A helical minibinder against creatininase

The starting design is a 69-residue minibinder that lays two helices against its target, a creatininase from the Terrabacteria group.

Target sequence: MKALDIHGRHAESAFRNAAFAVVPLGSFEYHGPHSPLGTDFFLAQGFAGLIDPGLKPLVYPAIPYTACPGKTGDYPGTISIDPAVFHRYLSDVLEGICRSGFRRIVLLNAHDGNIGASRTVAEEVTSRWKDASFLLINWWQLAAADAPEKLGFFQGTTGRGHGGPYEMSAVKAFRPDLVHVSEEDAELTPPPPLSPMPYVLVEGTPEGWAGYTGHIRQTSLQAGDWIVGEVTANMNALIANWLGRPAP

Starting binder: MSEREKKIAEIIKDFTTMMAGLIEMIKKAKEQKEEGEISAEEAEKYIKDLEKRMESAVKEFKEKLKKVL

Predicted complex (target, then binder):
């Protein structure tokens, strides 16, 4: 059920009948010349729409304006909300959802820059709503990093990265009309990773960076259909398991 | 399980993963039409595209199996 569609006379009963709330988190951010500015919005909204209705989600509208101050902040079309403003905005949204009676909330994230804010805000909200449970989901982590390459969709790359073929194949599966790699689009090669082990690296915009990772010609509808299927199955299994846990 | 059997199992899993996702997107498009979120024309065009992608997945599946069998 969509939160925007609920009539005020039915609001209390609709919120009681839902098992959990879903807040999709996007961005308005440059992802390369081949990509729509709404990439993260379409992914957040698209995957939220594929949550099993039998789990009884109530889906709030996807948040389109988030914090993108770093690498992409100065690229064409990026709208970056001040991170402190976004933190307060998200806090007020989640507070309002708790006041509506929800104690189980999914943050369905499609933008890397939302990870820190969503984690911090969710923890702060639990300090005021101690019976609340937040499940933070980054959509791209719900398929094994190397699975598309092992299945032959991508060659010599996992396809991960900003505007890369993993992300853009998923967008193409939802919106094939909005993903167009042209012959004129630069084919970029990302720098090698620092380590095979996990890490977090935060840097400013590299000099001369084109605003996207590369390997963009490996974007394909077939890869996207696989990615959407795999991510959706794992997302619904994760949510079902979380709903089966005792309440806090 | 033999190398061939493992490869066949992967081909089947890959195919069913793609088909399940396409089916859920068709169900979502029909729901959006019934709720008035999209027009009947928009829904028909989108579902026709999804069905064409299902046909392509079937063709790819048969070709991958042929190479292993």
């Amino acid at each position: 059920m969509k939160a925007l569609d609920i009539h005020g006379r039915h609001a209390e009963s609709a919120f009681r009948n839902a098992a959990f709330a879903v807040v999709p988190l996007g961005s308005f951010e440059y992802h390369g010349p081949h990509s729509p500015l709404g990439t993260d919005f379409f992914l957040a909204q698209g995957f939220a729409g594929l949550i099993d209705p039998g789990l009884k989600p109530l889906v709030y509208p996807a948040i389109p304006y988030t914090a993108c101050p770093g690498k992409t902040g100065d690229y064409p079309g990026t709208i970056s909300i001040d991170p402190a403003v976004f933190h307060r905005y998200l806090s007020d949204v989640l507070e309002g959802i708790c006041r509506s009676g929800f104690r189980r909330i999914v943050l369905l994230n499609a933008h890397d820059g939302n990870i820190g804010a969503s984690r911090t805000v969710a923890e702060e909200v639990t300090s005021r709503w101690k019976d609340a449970s937040f499940l933070l989901i980054n959509w791209w982590q719900l398929a094994a990093a190397d699975a598309p390459e092992k299945l032959g969709f991508f060659q010599g790359t996992t396809g991960r990265g900003h505007g890369g073929p993993y992300e853009m194949s998923a967008v193409k599966a939802f919106r094939p009309d909005l993903v167009h790699v042209s012959e004129e689009d630069a084919e970029l090669t990302p720098p090698p990773p620092l380590s095979p082990m996990p890490y977090v690296l935060v840097e400013g915009t590299p000099e001369g960076w084109a605003g996207y990772t590369g390997h963009i010609r490996q974007t394909s509808l077939q890869a996207g259909d696989w990615i959407v299927g795999e991510v959706t199955a794992n997302m619904n299994a994760l949510i079902a398991n979380w709903l089966g846990r005792p309440a806090p | 399980m033999s190398e061939r059997e493992k490869k066949i199992a992967e081909i089947i899993k890959d195919f069913t993963t793609m088909m399940a996702g396409l089916i859920e997107m068709i169900k979502k498009a029909k729901e959006q039409k019934e709720e008035g979120e999209i027009s009947a024309e928009e829904a028909e065009k989108y579902i026709k595209d999804l069905e064409k992608r299902m046909e392509s997945a079937v063709k790819e599946f048969k070709e991958k199996l042929k190479k292993v069998l």

Every structure and outcome here is computed, and none has been confirmed by experiment.

Along the binder's first helix, K13 forms a salt bridge with target E230, D14 rests on target L151, and T17 sits against target W226, G229 and E230. Binder M18 covers target Q222, D225 and W226, while L22 also meets that aspartate. Farther along, binder M25 lies on target L50 and F174, and K28 on target G49. Binder E35 is near the like charge of target D5, and loop residue E37 pairs with target K2. From the second helix, R53 reaches target A173, L221 and D225.

Each step mutates the best binder so far, the incumbent.

1. Is T17Q a mutation that gains affinity? No, predicted affinity falls sharply. Threonine fits against target W226, G229 and E230, whereas with glutamine the binder cannot be placed reliably. A long, polar amide may suit this patch poorly, though there are no dependable new contacts to confirm that.

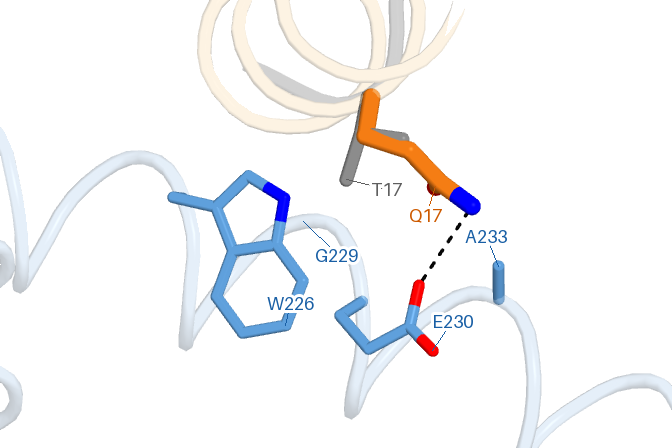
Binder T17Q, with the old side chain gray, the new one orange, and target W226, G229, E230 and A233 blue. These views use one predicted model apiece and draw its polar contacts as dashes; a bond that most other predictions lack is treated as absent in the text.

2. Does D14M make a better binder, a worse one, or an equivalent? A far better one, by prediction, and it becomes the incumbent. Aspartate touches only target L151, while methionine also reaches target F153. A flexible, nonpolar chain probably suits these greasy neighbours better than a carboxylate, which is costly to pull out of water.

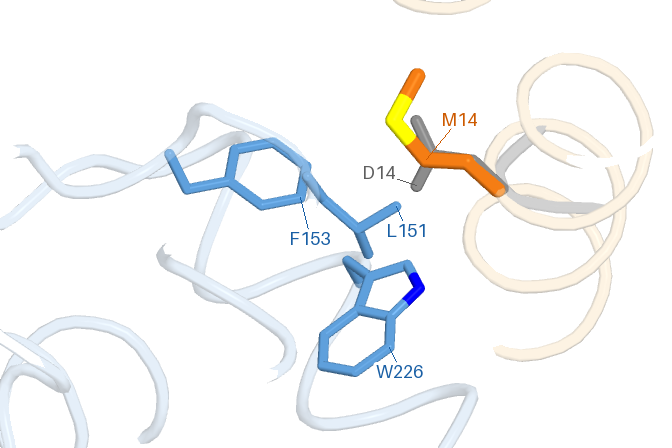
Binder D14M beside target L151, F153 and W226.

3. Does binding survive G21S intact? No, modelled binding weakens, so glycine stays. Glycine only grazes target G229, and serine adds a hydrogen bond to the backbone of target D225. However, binder M18 loses target D225, and binder M25 trades target L50 for A173. Even a small side chain here may disturb the surrounding packing by more than a hydrogen bond repays.

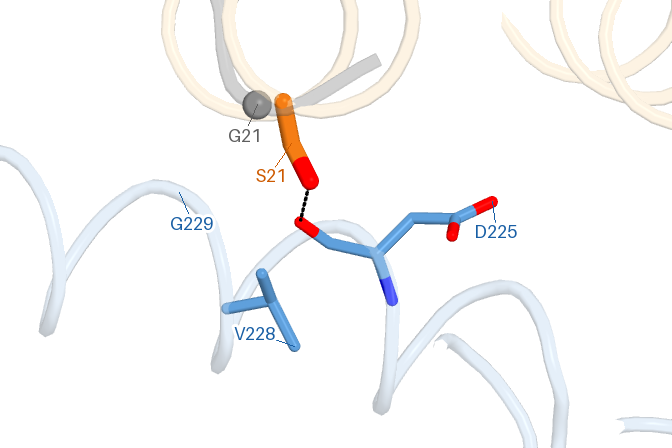
Binder G21S beside target D225, V228 and G229.

4. Suppose R53K were present: would the binder be poorer? Yes, it is predicted to be much poorer. Arginine lies against target A173 and L221, hydrogen-bonds to the A173 backbone and forms a salt bridge with target D225. Lysine keeps the charge, yet no trustworthy complex emerges, which suggests that arginine's reach and branched hydrogen-bonding tip matter too.

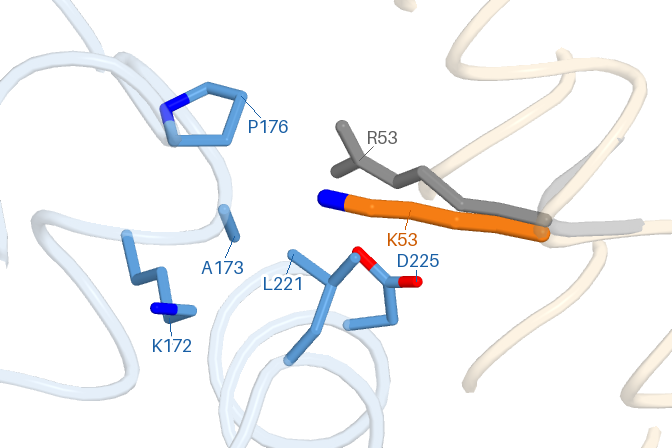
Binder R53K, overlaid on the incumbent's pose, with target K172, A173, P176, L221 and D225.

5. Do E37W and R53F together raise affinity? No, computed affinity drops steeply, and the binder's position becomes uncertain. Aromatic rings cannot recreate the salt bridges from binder E37 to target K2 and from binder R53 to target D225. This step cannot divide the blame between the mutations.

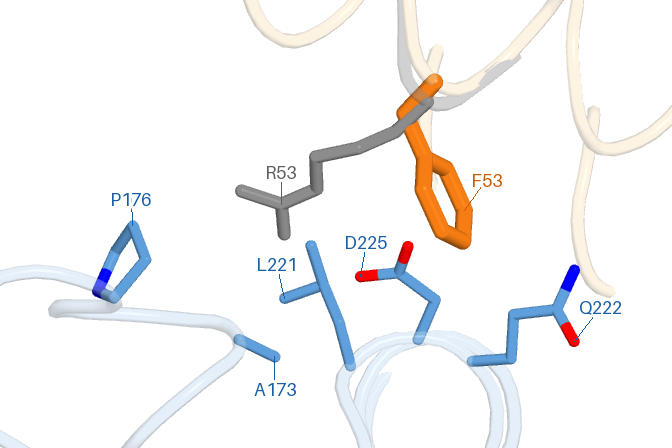
Binder R53F, overlaid on the incumbent's pose, with target A173, P176, L221, Q222 and D225.

6. How does E24A with Y46K rate: better, worse or equivalent? Better in the prediction, and both join D14M in the incumbent. Binder position 24 brushes target L50 before and after. Binder Y46 skims target F174, whereas lysine finds no lasting partner, and binder E60 loses a hydrogen bond to target Q222. These contacts do not explain the gain, and neither mutation can claim it alone.

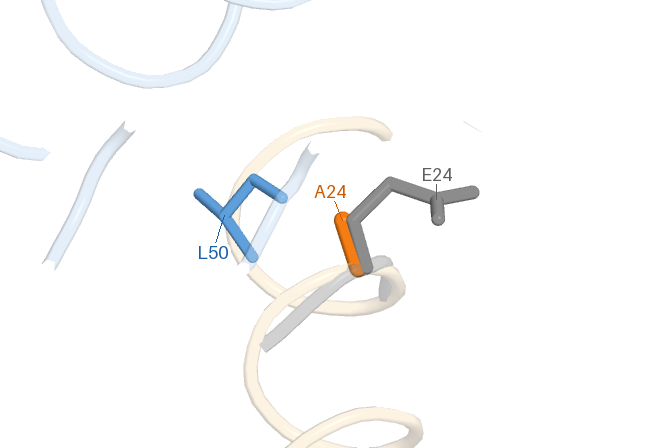
Binder E24A beside target L50.

7. Does binding come through T17F and M25F unharmed? No, it is expected to weaken. Both phenylalanines keep the old partners, with F17 adding target A233 and F25 adding target A173. Binder K64 gains a hydrogen bond to the backbone of target L151, but binder M18 loses target D225. Perhaps the added bulk shifts the helix, so that touching more does not mean fitting better.

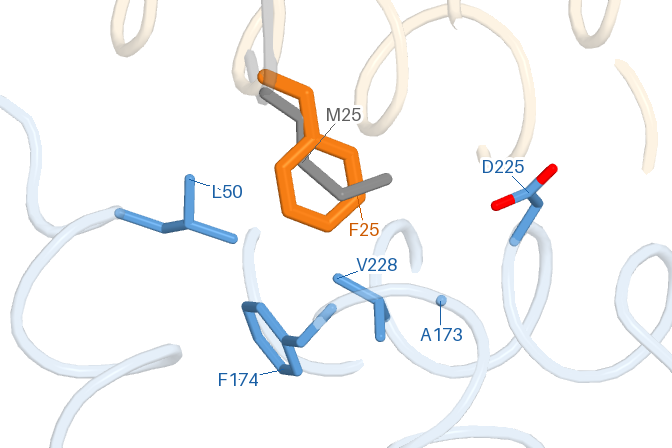
Binder M25F among target L50, A173, F174, D225 and V228.

8. Would R53Y leave a poorer binder? Yes, a far poorer one by computation, with no convincing placement on the target. Tyrosine can donate a hydrogen bond but offers target D225 no positive charge, so it probably cannot stand in for arginine.

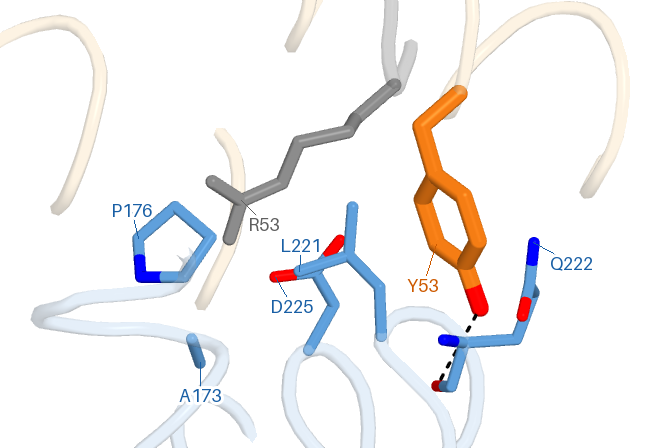
Binder R53Y, overlaid on the incumbent's pose, with target A173, P176, L221, Q222 and D225.

9. Is there affinity to gain from T17I with M25K? No, the predicted loss is large. Isoleucine keeps threonine's partners, and lysine still meets target L50 and F174, giving up target V228 while hydrogen-bonding to the backbone of target A173. A charge among nonpolar side chains is a plausible cost, although losing the threonine hydroxyl could also matter.

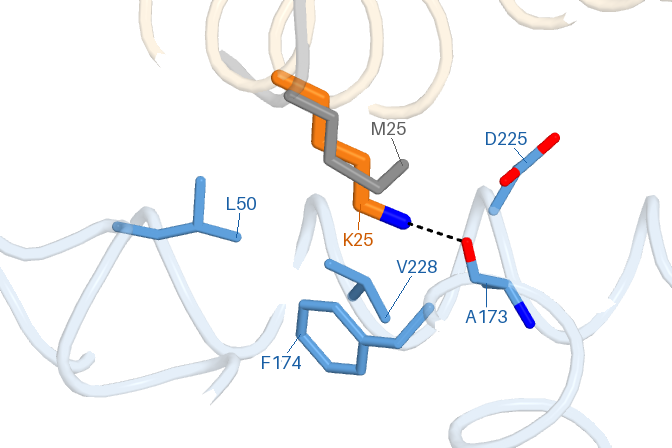
Binder M25K among target L50, A173, F174, D225 and V228.

10. Take A24M with M25P: better, worse or equivalent? Worse, as modelled. Binder M24 reaches target T232, but proline keeps only target L50, abandoning F174 and V228. Binder M14, M18 and R53 also lose packing against target W226, D225 and A173, respectively. Proline interrupts a helix's backbone hydrogen bonds, which could explain such widespread loosening, but it is not tested alone.

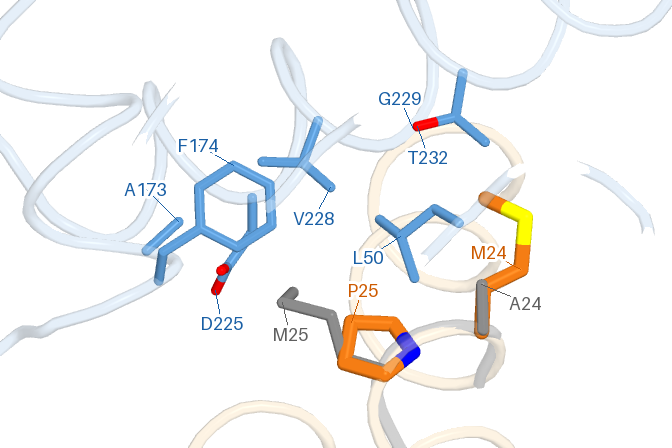
Binder A24M and M25P with target L50, A173, F174, D225, V228, G229 and T232.

11. Does binding withstand K27R? Yes, predicted binding is about the same, and the incumbent stands. Neither side chain holds steadily to the target, so exchanging one positive residue for another presumably changes little.

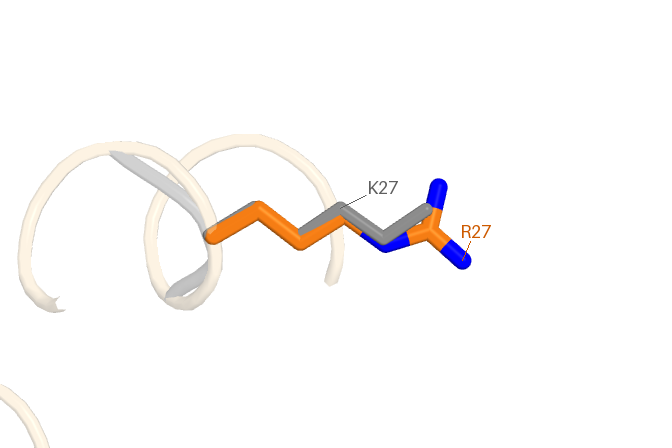
Binder K27R, with no target residue near enough to draw.

12. Suppose the binder carried E35D: would it be poorer? No, it is computed to be about as good, and glutamate stays. Aspartate is shorter but still sets a negative charge near target D5, so any repulsion probably persists.

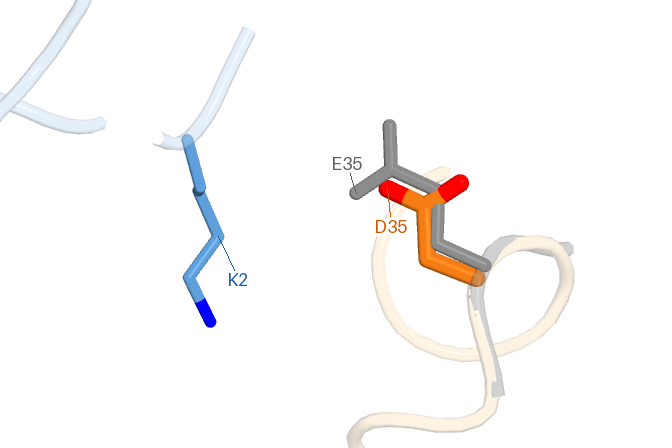
Binder E35D beside target K2.

13. Does K28R increase affinity? No, expected affinity is essentially unchanged, and lysine remains. Arginine keeps target G49 and adds target L50, while binder M25 picks up target A173. The extra touches appear to be worth little.

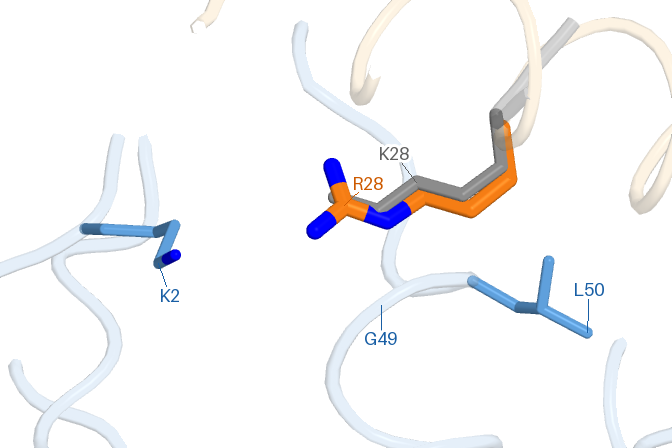
Binder K28R beside target K2, G49 and L50.

14. Is the binder better, worse or equivalent with R53I? Much worse in the prediction, which yields no reliable bound arrangement. Short, nonpolar isoleucine can supply neither the salt bridge to target D225 nor the hydrogen bond to target A173, a likely reason for the loss.

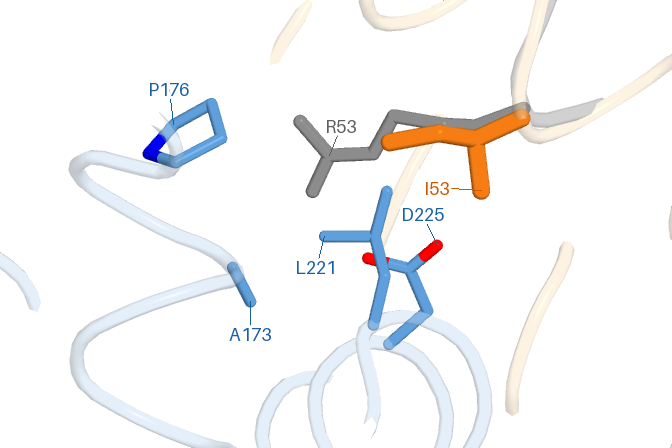
Binder R53I, overlaid on the incumbent's pose, with target A173, P176, L221 and D225.

15. Does binding stay intact with L22Q and D49A? Yes, modelled binding holds about level, and neither is adopted. Glutamine keeps leucine's contact with target D225 and adds a hydrogen bond to it, while alanine gives up a faint touch on target P176. Binder M18, A24 and M25 gain packing against target F153, L50 and A173, respectively, as binder M14, M25 and R53 lose it against target W226, L50 and A173. The changes may simply cancel.

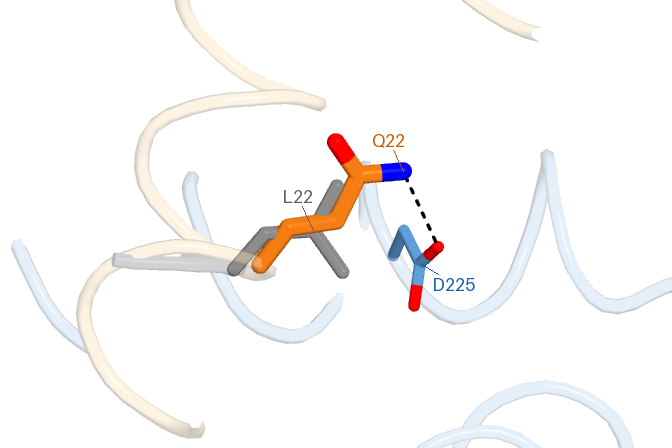
Binder L22Q beside target D225.

The best design carries D14M, E24A and Y46K. It has a confidently modelled interface and is predicted to bind far better than the start.

Final binder: MSEREKKIAEIIKMFTTMMAGLIAMIKKAKEQKEEGEISAEEAEKKIKDLEKRMESAVKEFKEKLKKVL

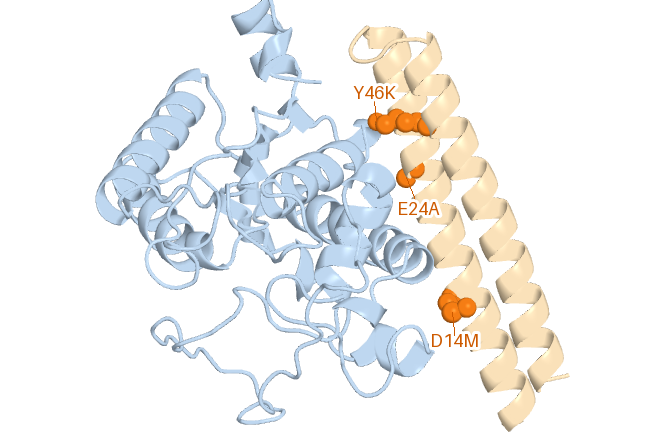
The final complex, with the target pale blue, the binder pale orange, and the side chains that differ from the start as orange spheres.

What does this target want from a binder? The predictions favor methionine at binder position 14, against target L151, F153 and W226, and arginine at 53, linking target D225 to the A173 backbone. Along the binder's first helix they favor keeping compact threonine at 17, glycine at 21 and flexible, nonpolar methionine at 25, though 25 is only ever changed alongside another position. Binder M18 sits centrally but is untested. Alanine at 24 and lysine at 46 help as a pair, while conservative swaps at 27, 28 and 35 make little difference. The predictions argue against replacing binder R53, even with lysine, against glutamine at 17 or serine at 21, and, more tentatively, against a ring, a charge or a helix breaker at 25.